User: The target is the bacterial ATP-dependent Clp protease adapter protein ClpS.

Target sequence: MGGMHTEFEESLEELLGEEHEKDHPPLYKVLLHNDDYTTMDFVVEVLVAIFHKTLEEATDIMLSVHRKGVGLCGVYPHEIAESKVEAVTLHARAHGFPLRTTMEKES

Starting binder: STPEEDLRRLRRILEAGGALTPEVRRKLDIVMDALENREELPTKLLFKIIYLVDEGGYPDIDIDEVKRIIVAIIEKHRAMQ

Model: All structures and outcomes here are predicted rather than measured, so real binding may differ.

User: With the starting binder as the baseline, is the V71A candidate's binding stronger or weaker?

Model: Far weaker, in the prediction. Val71, on the binder's fourth helix, rests against target Leu55. Alanine yields no reliable bound arrangement, perhaps because it is too short for that hydrophobic contact.

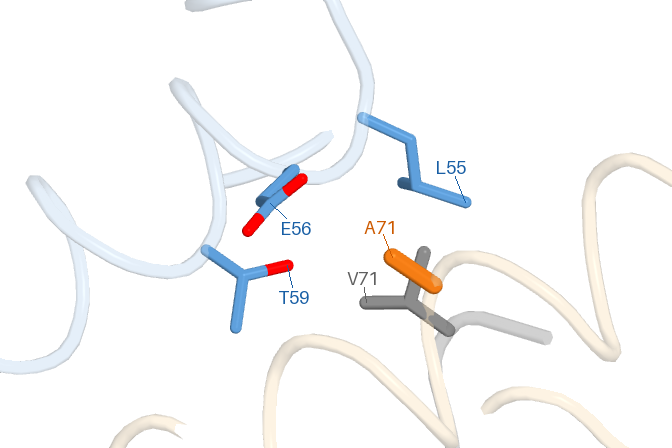
V71A near target Leu55, Glu56 and Thr59, with the old side chain gray, the new one orange and target residues blue. In every panel, a dashed line is a polar contact in that particular model; some don't hold up in repeat predictions, and the text doesn't count them.

User: Is Y51H better, worse or the same as the baseline?

Model: Predicted binding is much worse. Tyr51, on the binder's third helix, lies against target Met40 and His66. With histidine the docking becomes uncertain; its smaller, more polar ring may cover them poorly.

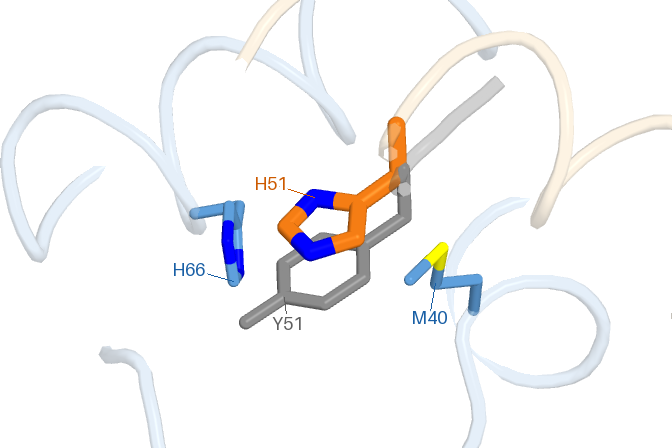
Y51H beside target Met40 and His66.

User: Is binding preserved, improved or reduced following V71S?

Model: Greatly reduced, the model suggests. Small, polar serine replaces the valine touching target Leu55, and no dependable complex emerges. As with alanine, lost nonpolar bulk is a likely cause.

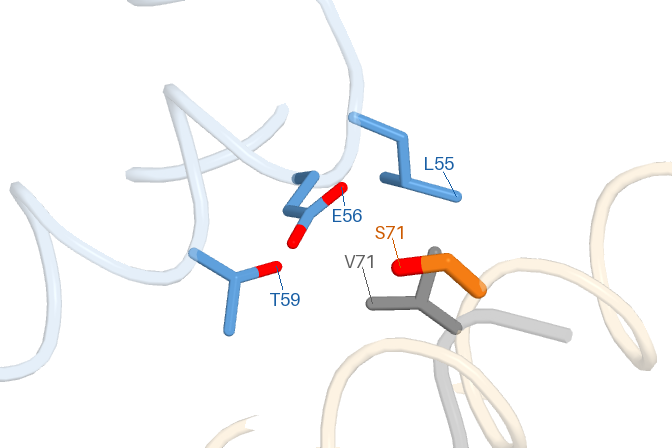
V71S near target Leu55, Glu56 and Thr59.

User: Stronger or weaker with F47I?

Model: Binding is expected to be far weaker. Binder Phe47, on helix 3, nestles among target Met40, Asp41, Val44 and Met62. Isoleucine leaves the binder's placement unresolved, suggesting that hydrophobicity alone cannot replace the broad, flat ring.

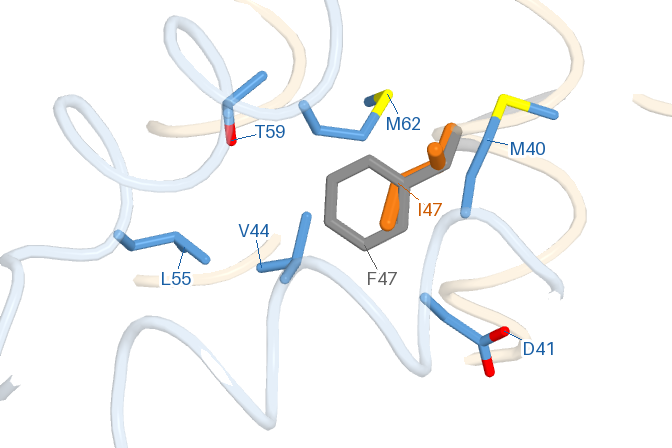
F47I laid onto the baseline's pose, with target residues including Met40, Asp41, Val44 and Met62.

User: Is F47H better than the baseline, worse or the same?

Model: Far worse, as modelled. Histidine keeps a ring, but the complex is again uncertain. Its polar nitrogens probably suit the target's methionines and valine poorly.

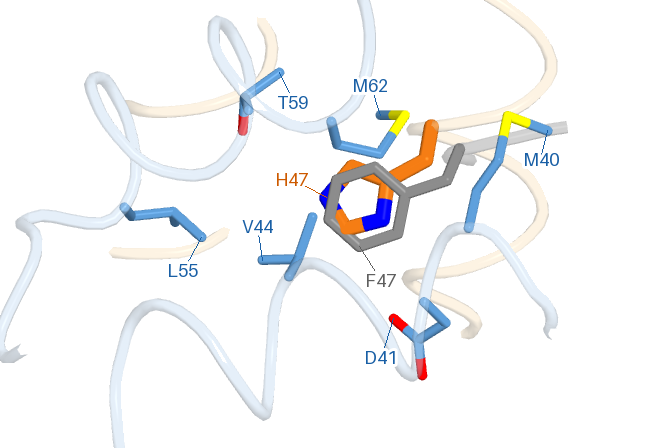
F47H amid target Met40, Asp41, Val44 and Met62.

User: Does K48M preserve, improve or reduce binding?

Model: Predicted binding is roughly preserved. Binder Lys48, on helix 3, touches target Met40, and methionine does likewise. A more hydrophobic side chain brings no evident advantage, so the baseline stays.

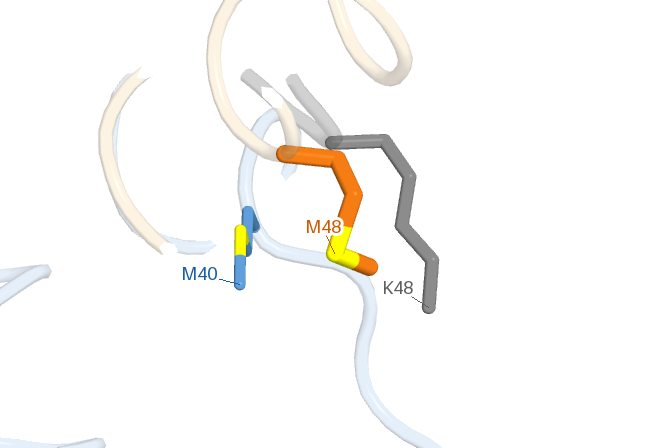
K48M beside target Met40.

User: Which word fits K48W, stronger or weaker?

Model: Weaker, by prediction. Where lysine meets target Met40, tryptophan gives no trustworthy docking. Its bulky, rigid rings may be hard to accommodate there.

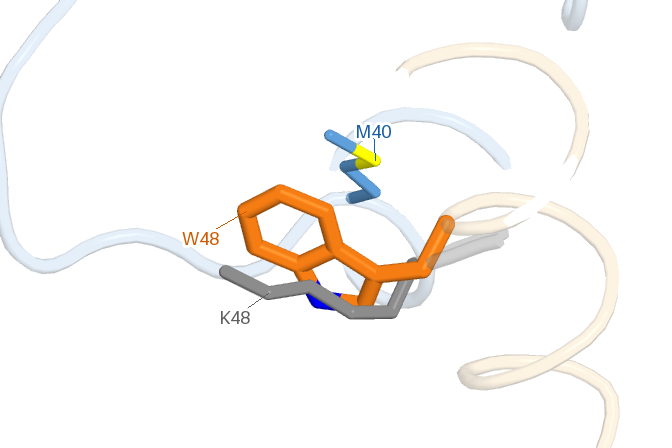
K48W beside target Met40.

User: Does E75G come out better, worse or the same?

Model: Much worse in the model. Binder Glu75 only grazes target Leu55, so that contact hardly explains why the glycine candidate cannot be placed reliably. Glycine's flexibility may destabilize helix 4, where it sits.

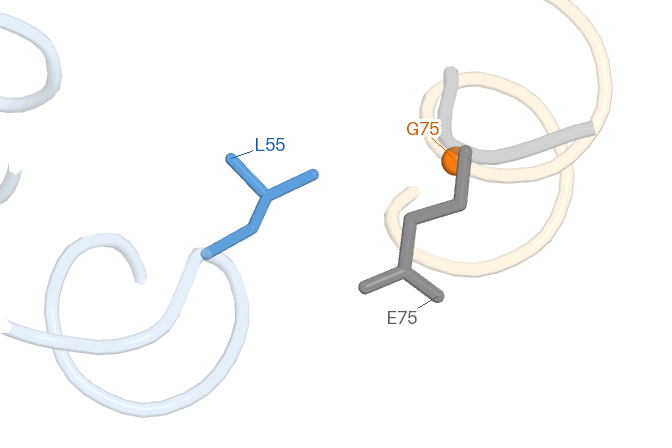
E75G near target Leu55.

User: Is binding preserved, improved or reduced after K67Y?

Model: It is predicted to fall sharply. Binder Lys67, on helix 4, lies along target Thr59 and Leu63 and forms a salt bridge with target Asp60. Tyrosine leaves the binding mode unclear, plausibly because it removes that charge pairing and adds a stiff ring.

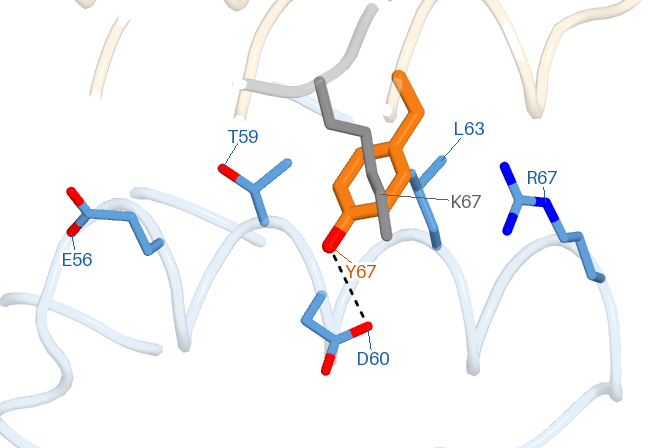
K67Y with target Glu56, Thr59, Asp60, Leu63 and Arg67.

User: Is the K44H candidate stronger or weaker?

Model: Neither; computed binding is about equal. At this position on binder helix 3, lysine and histidine both lean against target Asp41. The change is not carried forward.

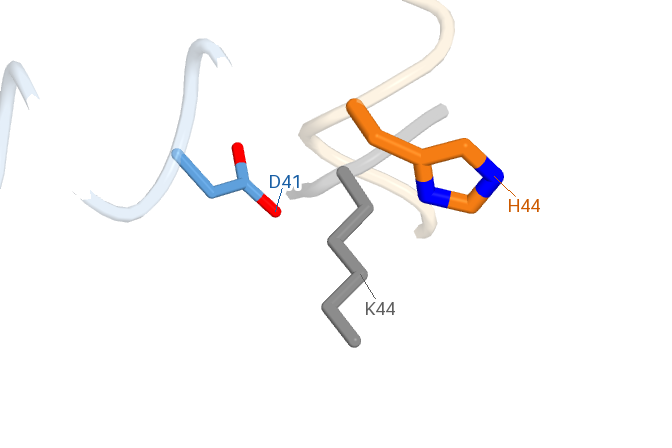
K44H beside target Asp41.

User: How does E40P compare with the baseline?

Model: It is predicted to be far worse. Binder Glu40 sits in a loop without any consistent target contact, so contacts do not explain the uncertain docking with proline. Proline might force the loop into an unsuitable shape.

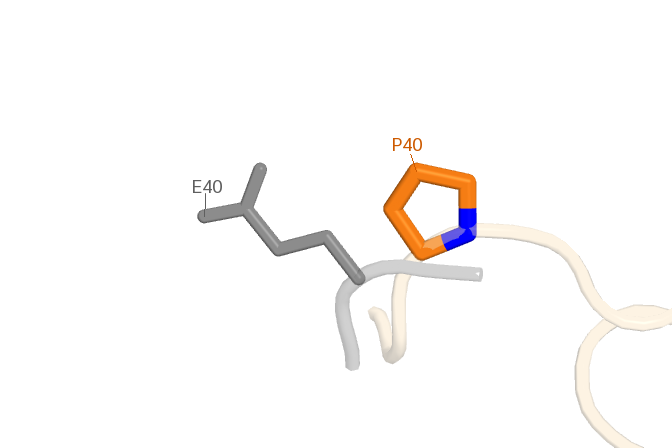
E40P, with no target residue close enough to draw.

User: Does F47D leave binding preserved, improved or reduced?

Model: Heavily reduced, according to the model, which finds no convincing complex. Aspartate removes the ring that meets the target's hydrophobic patch, and its charge may also be repelled by target Asp41.

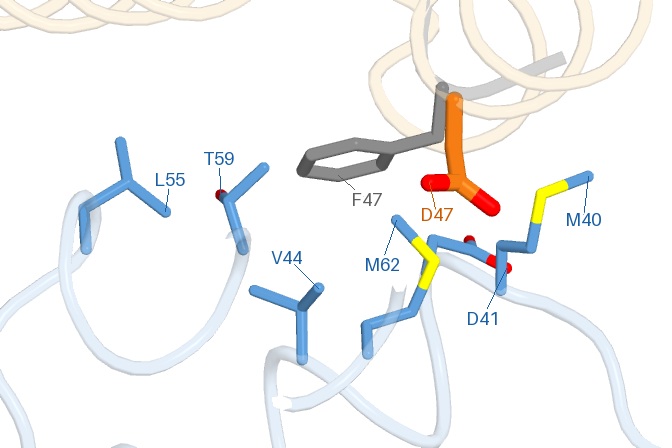
F47D laid onto the baseline's pose, near target Met40, Asp41, Val44 and Met62.

User: Pick the word for I50L: stronger or weaker?

Model: Far stronger in the prediction, and this candidate becomes the baseline. Binder Ile50, on helix 3, contacts target Leu63, as does Leu50, while binder Lys67 gains contact with target Glu56. Leucine branches farther from the backbone and generally favors helices, which may improve the fit, though the contacts alone hardly explain so large a gain.

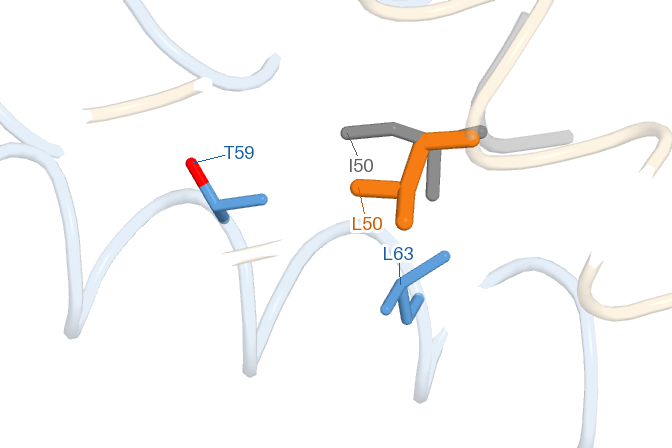
I50L near target Thr59 and Leu63.

User: Is F47L better, worse or the same as this baseline?

Model: Much worse, as computed. Binder Phe47 now touches target Asp41, Val44, Thr59 and Met62, whereas leucine reaches only Asp41. Binder Glu75 also loses contact with target Leu55. Like the other changes at this position, this suggests a need for a large nonpolar ring, and Phe47 stays.

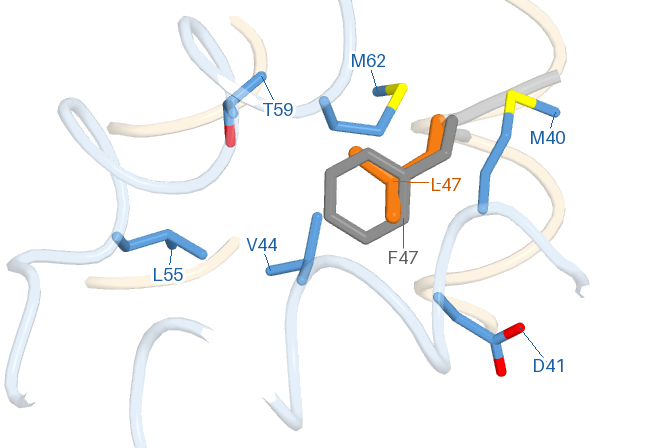
F47L amid target Asp41, Val44, Thr59 and Met62.

User: Is binding preserved, improved or reduced following K48E?

Model: Predicted binding is greatly improved, so K48E joins I50L in the baseline. Glutamate touches target Met40 just as lysine does, leaving the gain unexplained by contacts. Since neutral methionine makes little difference in the starting binder, the negative charge itself may help, perhaps through interactions within the binder.

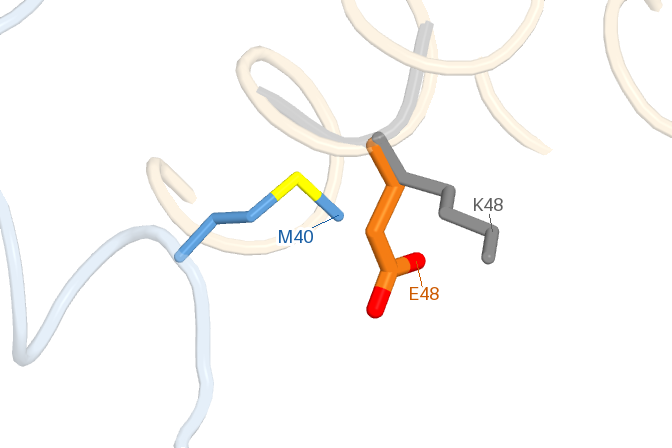
K48E beside target Met40.

User: Does K44Q make binding stronger or weaker?

Model: Stronger, the model predicts, and the change is kept. Binder Lys44 touches only target Asp41; Gln44 meets target Thr39, Met40 and Asp41 and hydrogen-bonds to the backbone of Met40 and Asp41. Its amide may supply a geometry that lysine and histidine lack. Elsewhere, binder Thr43 gains a hydrogen bond to target Asp41, binder Tyr51 reaches target Leu63, and binder Glu48 loses contact with target Met40.

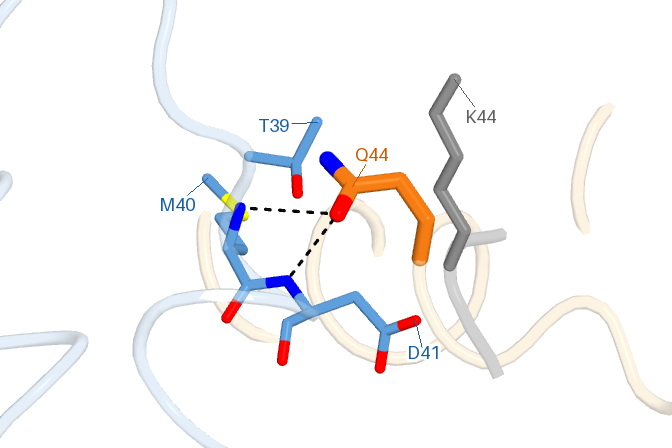
K44Q with target Thr39, Met40 and Asp41.

User: Which candidate is best overall?

Model: The one combining I50L, K48E and K44Q. Its interface is modelled with confidence, and it is expected to bind far better than the start.

Its sequence: STPEEDLRRLRRILEAGGALTPEVRRKLDIVMDALENREELPTQLLFEILYLVDEGGYPDIDIDEVKRIIVAIIEKHRAMQ

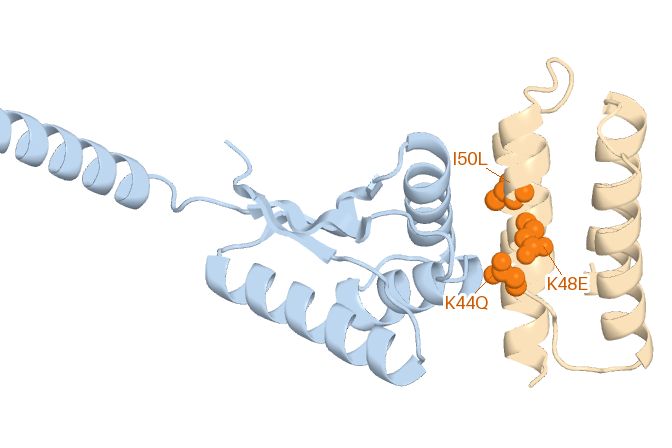
The whole final complex, with the target pale blue, the binder pale orange and the side chains changed by K44Q, K48E and I50L as orange spheres.

User: What does this target want from a binder?

Model: The predictions favor a closely fitted hydrophobic center with polar partners around it. On binder helix 3, that means Phe47 against target Met40, Val44 and Met62, Leu50 against target Leu63, and the large ring of Tyr51 across target Met40, Leu63 and His66. Around these, binder Gln44 hydrogen-bonds to the target backbone, Thr43 to target Asp41, and Asp54 pairs with target Arg67. Glutamate is preferred at binder position 48, despite ending without a direct contact.

On binder helix 4, nonpolar Val71 and Ile74 join Glu75 against target Leu55, while positively charged Lys67 forms salt bridges with target Glu56 and Asp60.

In the binder, the predictions disfavor aliphatic or polar replacements for Phe47, histidine at 51, small side chains at 71, tryptophan at 48 and tyrosine at 67. They also disfavor glycine at 75 and proline at 40, a sign that positions with little or no target contact can still matter.